Substitutions in a minibinder designed against a CHRD domain-containing protein

The target is a CHRD domain-containing protein from an Alphaproteobacteria bacterium.

Target sequence: MRQTALALGILACGLASGCMPMQMGSVNLGGTLNGASEVPPTRSVGTGSASAVLTSQIRTLTYTVQYSGLTGPATAAHFHCPADPGANAGVAVPINGNLASPIQGSATLGDSQIQDFLNNKCYVNIHTQAYPGGEIRGQMMRMQ

Starting binder sequence: DEELFQELLELMKEFYKRNLGEAYGGEPPPKNEEELDERFKAAIKLLTEDEIKEDIEWYQNWFKKNQ

Modelled complex:
């Protein structure tokens, strides 16, 4: 039973009870973006970090991507699945809206996309004019 | 140099054909080969000659591995 913040609710929730509100189906994902992770690799000195929460019960990915040091303004950003590091995949989740750091957003996922994220088969990348195929990239890995 | 520039350009275009649909050509996707060509030329113009040589080697090795 994990629909909690559960039976251990309000006032006991700050105590040593193992009953913290727990979101069933929620998984935390994180990744570090750099040019060496792109395919082909880039010489970018840019770096970034991404975090996401996948809430499978409502099929929602909520994400934040921070970056700095790109060669120019971001022209696109995406999650790509399925791929291991070193391989390319098509766009699974476009990142719409304002691409200035920090990028914040959410998306509703299909079943295959959920499984790809849960299997660490997704990466996020950021495109620029100098690097139309992507300037920096990071694999989205489940966090313990 | 112009020969190195053209060699890298052709390798990038061939890589794009092998990776079509992975957004390698940028966003929005290039409408046609002319637009793709223009984007890749613009990217290569930002490189030094040594960087062009390094990239050629990377693509050549990639194509060997991914036949």
């Amino acid at each position: 039973m994990r629909q909690t913040a559960l039976a251990l609710g309000i006032l006991a929730c700050g105590l040593a009870s193992g009953c913290m509100p727990m979101q069933m189906g929620s998984v935390n994902l994180g990744g570090t973006l750099n040019g060496a992770s792109e395919v082909p690799p880039t010489r970018s000195v840019g770096t970034g970090s991404a975090s996401a929460v996948l809430t499978s019960q409502i099929r929602t990915l909520t994400y934040t991507v921070q970056y700095s040091g790109l060669t120019g303004p971001a022209t696109a950003a995406h999650f790509h699945c399925p791929a291991d590091p070193g391989a390319n995949a098509g766009v699974a989740v476009p990142i719409n809206g304002n691409l200035a750091s920090p990028i914040q957003g959410s998306a509703t996922l299909g079943d295959s996309q959920i499984q790809d994220f849960l299997n660490n088969k997704c990466y996020v990348n950021i495109h620029t004019q100098a690097y139309p195929g992507g300037e920096i990239r990071g694999q989205m890995m489940r966090m313990q | 140099d112009e020969e190195l520039f053209q060699e890298l350009l052709e390798l990038m275009k061939e890589f794009y054909k092998r990776n079509l649909g992975e957004a390698y050509g940028g966003e929005p996707p290039p409408k046609n080969e002319e637009e793709l060509d223009e984007r890749f030329k613009a990217a290569i113009k930002l490189l030094t000659e040594d960087e062009i040589k390094e990239d050629i080697e990377w693509y050549q090795n990639w194509f060997k591995k991914n036949q």

Every structure and binding outcome described here is computed, and none has been measured.

1. Ala23Ser, in the loop after binder helix 1, is predicted to leave binding essentially unchanged from the baseline (the best design so far, here the starting sequence). Ala23 only grazes target His80, Val91, His127, Pro132 and Gly133. Serine keeps these marginal contacts and also brushes target His78, but its hydroxyl makes no hydrogen bond to the target, which may explain the lack of effect. The substitution is not retained.

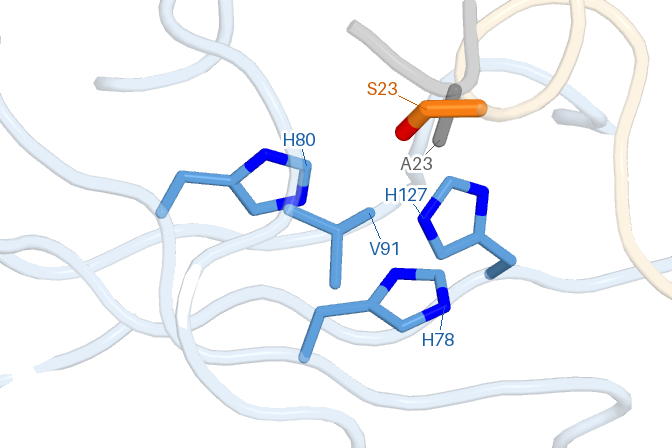
Ala23Ser near target His78, His80, Val91 and His127, with the old side chain in gray, the new one in orange and target residues in blue. The close-ups each come from a single predicted structure, whose polar contacts are dashed; some don't hold up in repeat predictions, and the text doesn't count them.

2. Phe15Gln, in binder helix 1, is predicted to weaken binding greatly. The baseline phenylalanine rests against target Val39 and Pro40, whereas the variant cannot be placed reliably on the target. Those nonpolar side chains offer an amide no hydrogen-bonding partner, so glutamine would probably give up water with little in return. Phe15 stays.

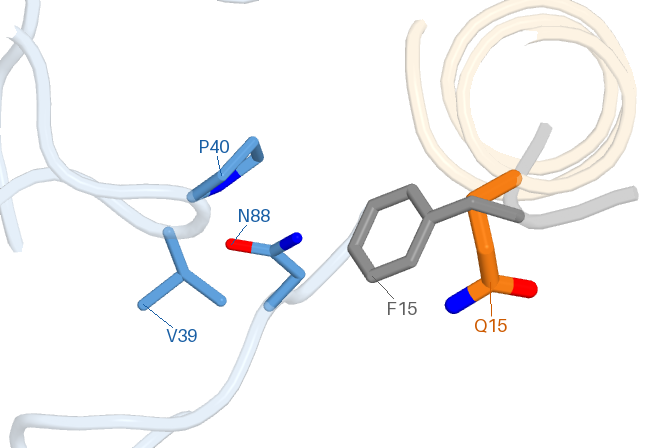
Phe15Gln, overlaid on the pose of the earlier design, with target Val39, Pro40 and Asn88.

3. With Phe15Trp, predicted binding is weaker than that of the baseline. Tryptophan preserves the aromatic character of the residue facing target Val39 and Pro40, yet the modelled binding mode becomes uncertain. The indole is larger than a phenyl ring and carries a polar NH, and either feature could suit this patch poorly. The variant is discarded.

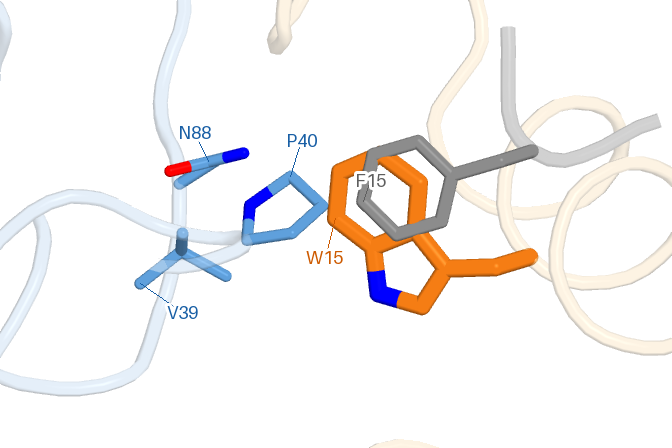
Phe15Trp alongside target Val39, Pro40 and Asn88.

4. Tyr24Phe + Glu51Thr is predicted to weaken binding sharply. In the baseline, binder loop residue Tyr24 lies against target Pro40 and Gly133 and shares a backbone hydrogen bond with the latter. Glu51, in binder helix 3, contacts target Arg43 and hydrogen-bonds to it through the backbone. The variant loses a hydroxyl at one site and a negative charge near the arginine at the other, and it has no dependable pose. Either change could be responsible, and neither is kept.

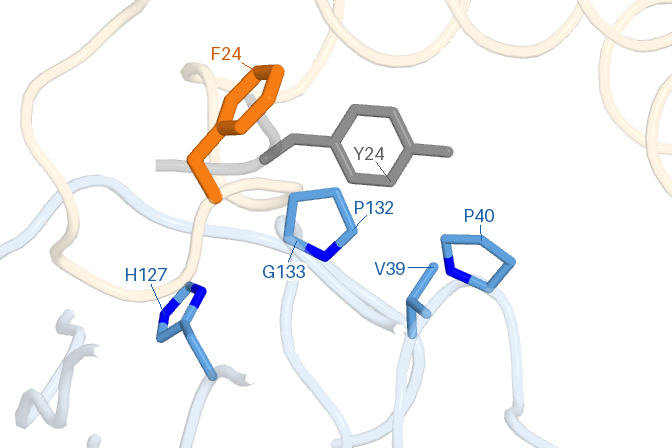
Tyr24Phe, superposed on the earlier design's pose, with target Val39, Pro40, His127, Pro132 and Gly133.

5. A large weakening of binding is predicted for Leu47Phe + Glu54Arg. Leu47, in the loop between binder helices 2 and 3, makes only glancing contact with target Arg43, while Glu54 in helix 3 forms a salt bridge with it. No trustworthy arrangement emerges for the variant. Reversing the charge at position 54 would turn attraction into repulsion and is a plausible cause, although the added phenyl ring may also contribute. The baseline is unchanged.

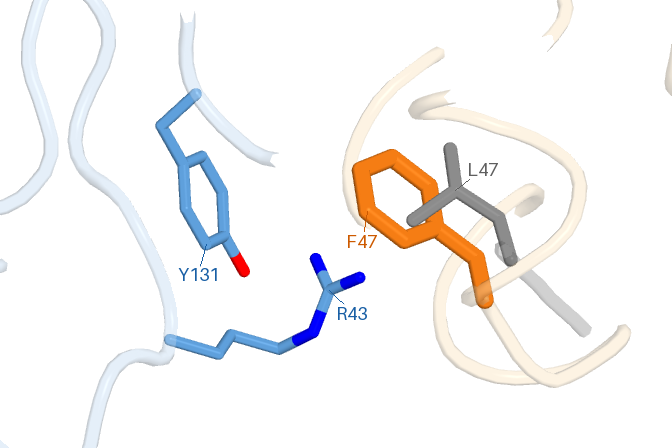
Leu47Phe beside target Arg43 and Tyr131.

6. Phe15His is predicted to weaken binding substantially. The contact of this helix 1 position with target Val39 and Pro40 gives way to a poorly defined complex. Histidine is flat and aromatic, but its ring nitrogens favor water or polar partners. Together with the glutamine result, this suggests that polarity is unwelcome here, and the substitution is dropped.

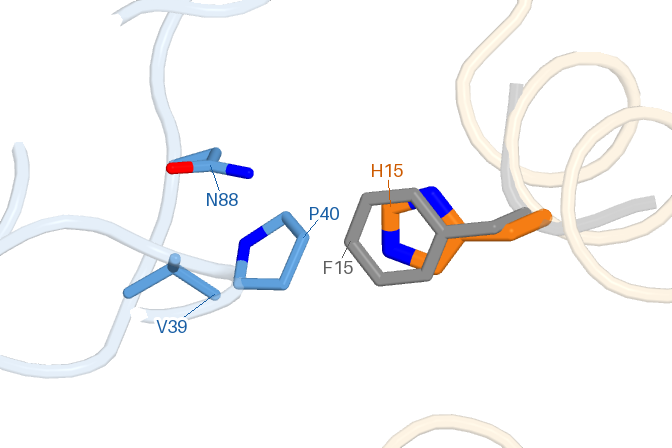
Phe15His, placed on the pose of the earlier design, with target Val39, Pro40 and Asn88.

7. Leu46Phe, in binder helix 2, lowers the predicted binding strength. Leucine sits against target Ala130, and with phenylalanine the binder's position becomes doubtful. Both residues are hydrophobic, so shape is the likelier problem: a broad, rigid ring may not fit where the branched aliphatic chain does. Leu46 is retained.

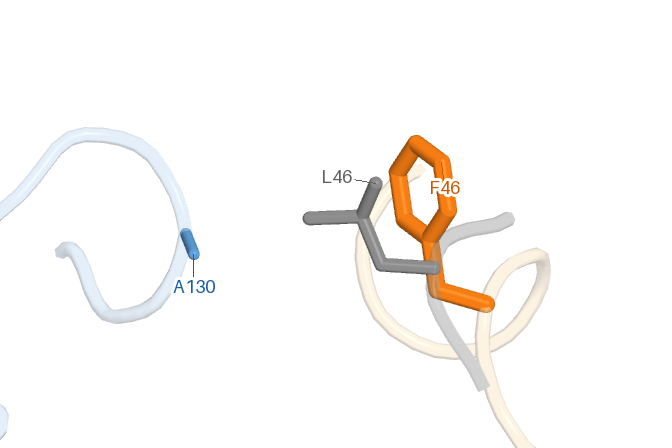
Leu46Phe next to target Ala130.

8. For Phe15Tyr, the prediction is much weaker binding. The only addition to the helix 1 ring that meets target Val39 and Pro40 is a hydroxyl, yet the variant has no reliable placement. That group makes the side chain both longer and more polar, consistent with a site that tolerates neither extra bulk nor an unpaired polar atom. The baseline keeps phenylalanine.

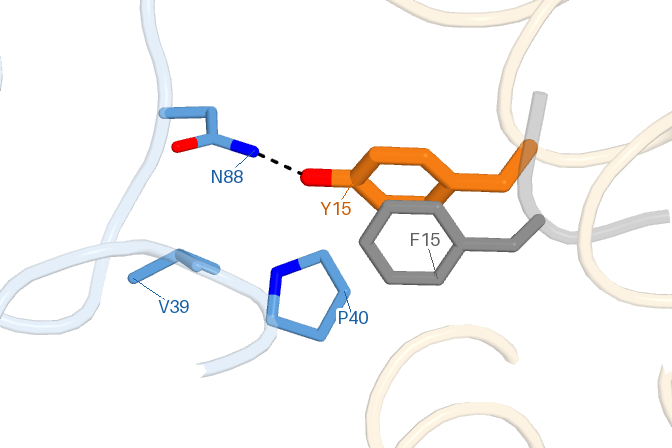
Phe15Tyr with target Val39, Pro40 and Asn88.

9. Trp58Phe, in binder helix 3, is predicted to weaken binding markedly. Tryptophan spans target Val39, Pro40 and Pro41, and the phenylalanine variant does not settle into a credible pose. A phenyl ring may be unable to reproduce the fit of the indole along this stretch, but no dependable new contacts are available to test that explanation. It is not carried forward.

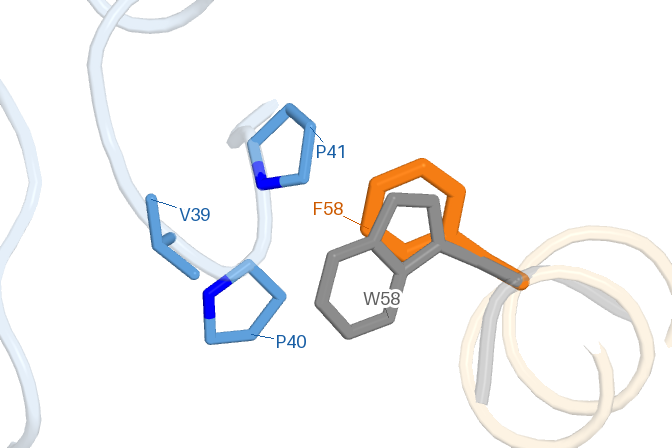
Trp58Phe, overlaid on the earlier design's pose, with target Val39, Pro40 and Pro41.

10. Tyr24Ser + Ala43Val is predicted to weaken binding. Serine removes the binder loop's aromatic contact surface for target Pro40 and Gly133. Valine adds a branched side chain in binder helix 2, where Ala43 just reaches target Ala130 and Pro132. The resulting pose is uncertain, so lost packing at position 24 cannot be distinguished from possible crowding at position 43. Both substitutions are set aside.

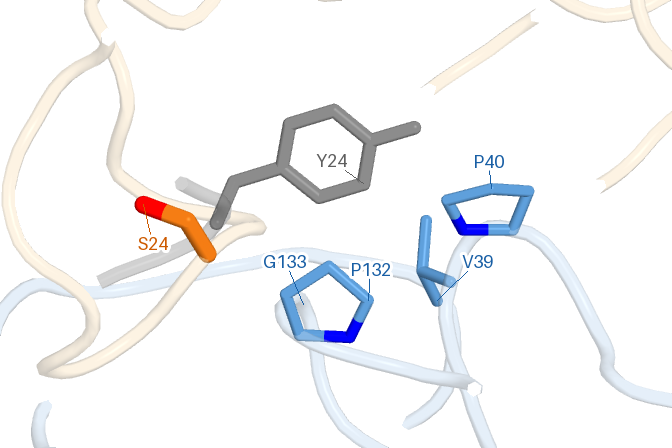
Tyr24Ser with target Val39, Pro40, Pro132 and Gly133.

11. Trp58Ile, in binder helix 3, is predicted to strengthen binding. Isoleucine gives up the tryptophan's contacts with target Val39 and Pro40, keeps Pro41 and now meets Arg43. Elsewhere, binder Ala43 closes onto target Ala130, Leu46 gains contact with target Gln129, and Glu54 lies against target Arg43. The backbone hydrogen bonds from binder Gly26 to target Pro132 and from binder Glu51 to target Arg43 disappear. Since phenylalanine fares badly here, smaller size alone is not the explanation; the compact, branched shape of isoleucine may let helices 2 and 3 seat more closely. This variant becomes the baseline.

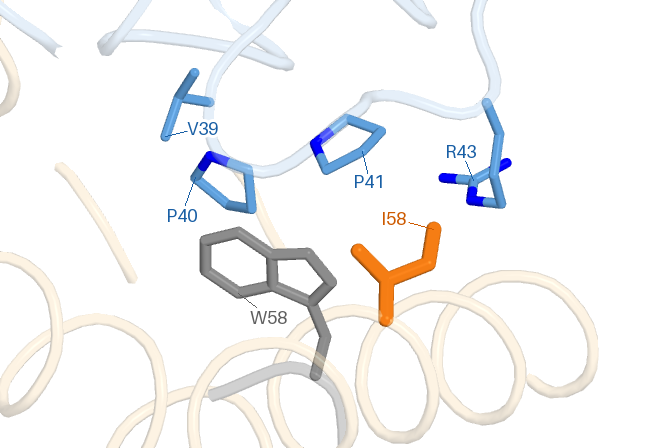
Trp58Ile among target Val39, Pro40, Pro41 and Arg43.

12. Predicted binding strengthens with Leu47Arg, in the loop between binder helices 2 and 3. Where leucine only skims target Arg43, arginine hydrogen-bonds to the backbone of target Ala130 and lies along target Tyr131. In the binder's other loop, Gly26 recovers its backbone hydrogen bond with target Pro132, and Glu27 forms a hydrogen bond with target His78. The new positive charge is close to that of target Arg43, but the added contacts apparently outweigh the repulsion. Arginine combines reach with hydrogen-bond donors suited to a backbone carbonyl. Arg47 joins Ile58 in the baseline.

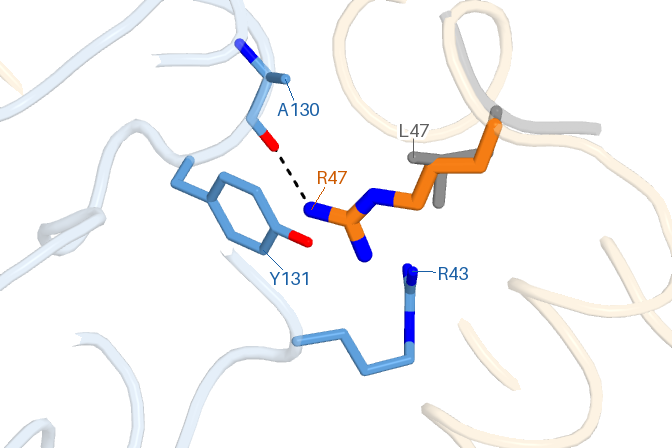
Leu47Arg with target Arg43, Ala130 and Tyr131.

13. Lys64Glu, near the end of binder helix 3, makes no appreciable difference to predicted binding. Neither residue contacts the target persistently, which probably explains why the charge reversal is tolerated. A hydrogen bond appears between binder Asn19 and target Asn88 without a clear benefit. The substitution is not adopted.

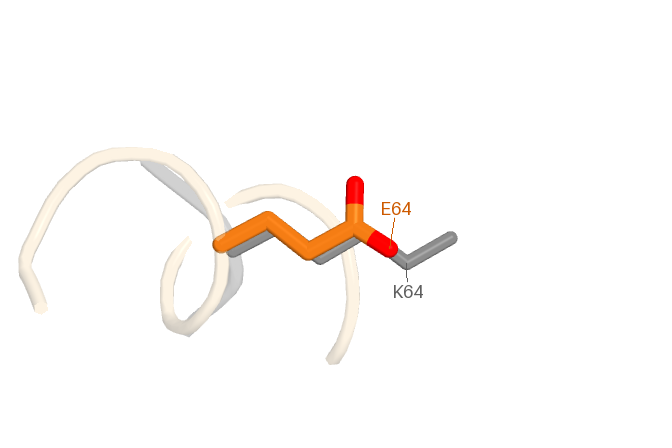
Lys64Glu, with no target residue close enough to be drawn.

14. Pro28Asn, in the loop between binder helices 1 and 2, is predicted to weaken binding. Neither proline nor asparagine makes a lasting contact with the target, but neighboring residues are affected. Binder Tyr24 and Gly26 lose their backbone hydrogen bonds with target Gly133 and Pro132, respectively, and binder Glu27 leaves target Ala76. Proline restricts backbone rotation, so its removal may loosen the loop with nothing gained in exchange. Pro28 remains.

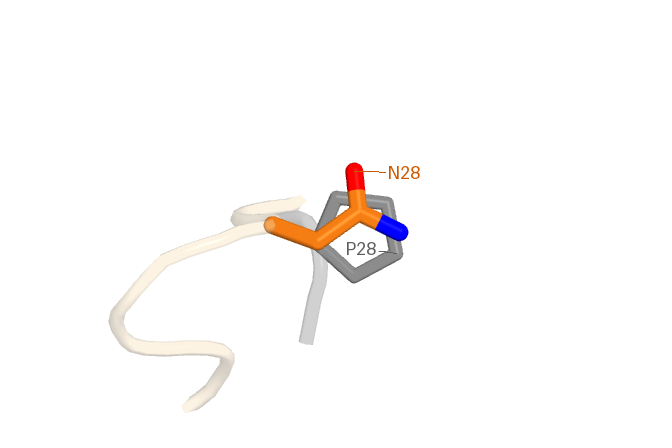
Pro28Asn, shown without target residues because none lies near enough.

15. Stronger binding is predicted for Glu22Leu + Arg39Ile. Binder loop residue Glu22 has no consistent target contact, whereas leucine nestles against target Asn88 and Ala89. In binder helix 2, isoleucine maintains the contact that Arg39 makes with target Pro132, presenting an uncharged surface to the proline ring. The hydrogen bonds and the Ala76 contact lost in variant 14 are also lost here, so they are evidently dispensable in this setting. New nonpolar packing may compensate, although the benefit cannot be assigned to either substitution alone. Both enter the baseline.

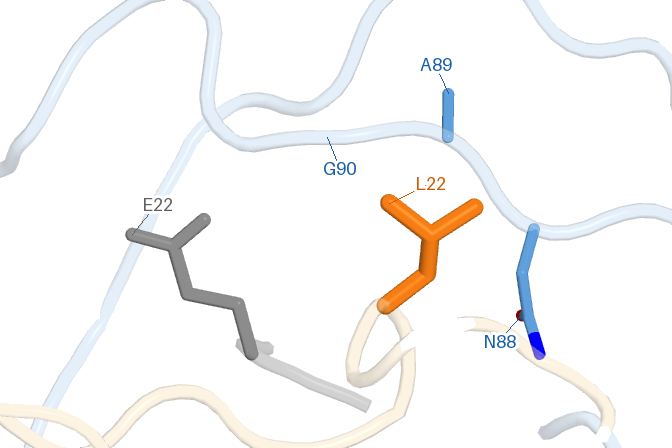
Glu22Leu with target Asn88, Ala89 and Gly90, the old binder being superposed on the new pose.

16. Arg47Val + Tyr59Leu is predicted to weaken binding severely. At binder loop position 47, valine cannot make the hydrogen bond to the backbone of target Ala130 and has only a faint contact with target Arg43. Relief of the like-charge pairing does not rescue the variant. In binder helix 3, leucine still meets target Pro40, but without the flat tyrosine ring. The loss of arginine probably contributes, given variant 12, while the share due to position 59 is unknown. Neither substitution is kept.

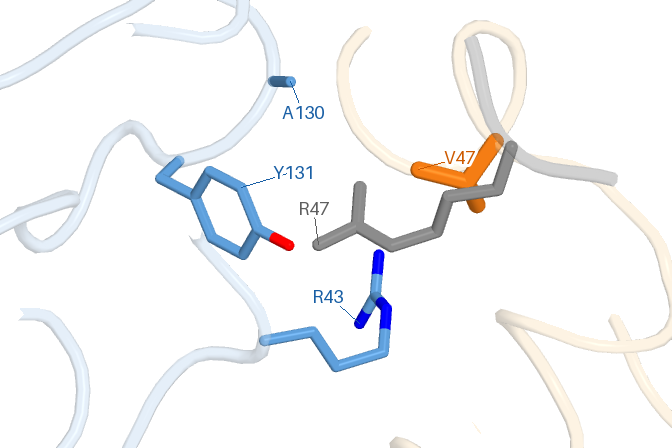
Arg47Val near target Arg43, Ala130 and Tyr131.

17. Ala23Gln + Gly25Leu, both in the loop after binder helix 1, is predicted to strengthen binding. The original small residues lie at the margin of contact, Ala23 with target Pro132 and Gly133, and Gly25 with target Ala76, His78, His127 and Pro132. Glutamine now rests on Gly133 and leucine on Pro132. Between them, binder Tyr24 gains packing against target His78, Val91 and His127. The larger side chains plausibly fill open space and orient the tyrosine toward the target's strands, but their separate contributions are unresolved. Both are carried into the baseline.

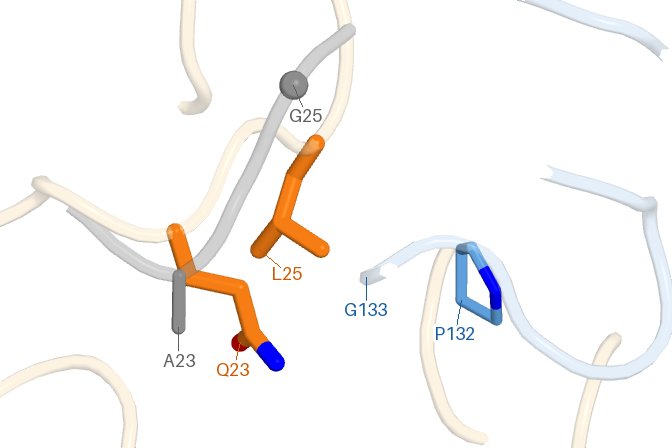
Ala23Gln + Gly25Leu with target Pro132 and Gly133, the old binder being overlaid on the new pose.

18. Phe15Ala, in binder helix 1, is predicted to leave binding about where it is. Alanine keeps the contact with target Pro40 and loses Val39, while binder Asn19 gains a hydrogen bond to target Asn88 and binder Trp62 meets target Pro41. The phenyl ring is therefore not essential on this baseline. The earlier losses at position 15 may reflect added polarity or bulk more than missing phenylalanine, although those variants were made on the starting sequence. Phe15 is left in place.

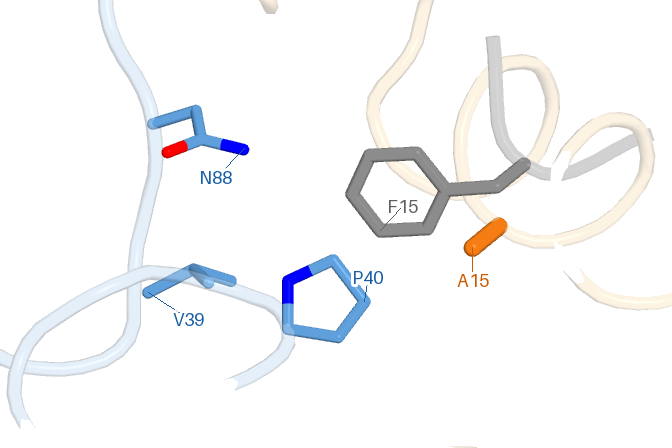
Phe15Ala beside target Val39, Pro40 and Asn88.

The best design overall is variant 17, carrying Glu22Leu + Ala23Gln + Gly25Leu + Arg39Ile + Leu47Arg + Trp58Ile. It is predicted to bind far more strongly than the starting design, and its interface is modelled with confidence.

Final binder sequence: DEELFQELLELMKEFYKRNLGLQYLGEPPPKNEEELDEIFKAAIKLRTEDEIKEDIEIYQNWFKKNQ

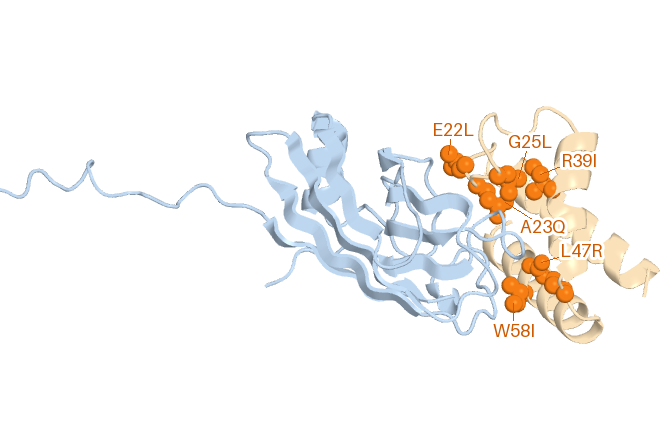
The final complex, with the target in pale blue, the binder in pale orange and side chains that differ from the start as orange spheres.

The predictions favor a binder that covers this target's loops with closely fitting, largely nonpolar side chains. Target Val39, Pro40 and Pro41 are met by binder Phe15, Ile58, Tyr59 and Trp62. Position 15 is best kept nonpolar and no larger than phenylalanine, and position 58 favors isoleucine over either aromatic residue tested. The target segment from Gln129 to Gly133 is covered by binder Gln23, Leu25, Ile39, Phe40, Ala43 and Leu46, with leucine preferred to phenylalanine at position 46. Binder Leu22 adds contact with target Asn88 and Ala89, and Tyr24 supplies an aromatic ring for target His78, Val91 and His127, though the evidence for positions 22 to 25, 39, 43 and 59 comes mostly from paired substitutions.

The favored polar contacts are a salt bridge from binder Glu54 to target Arg43 and a hydrogen bond from binder Arg47 to the backbone of target Ala130. The predictions argue against polar or oversized residues at position 15, phenylalanine at 46 or 58, and replacing Pro28 with a more flexible residue. Less certainly, because other substitutions accompanied them, they also disfavor replacing Tyr24, shortening Arg47 and removing the acidic residues near target Arg43.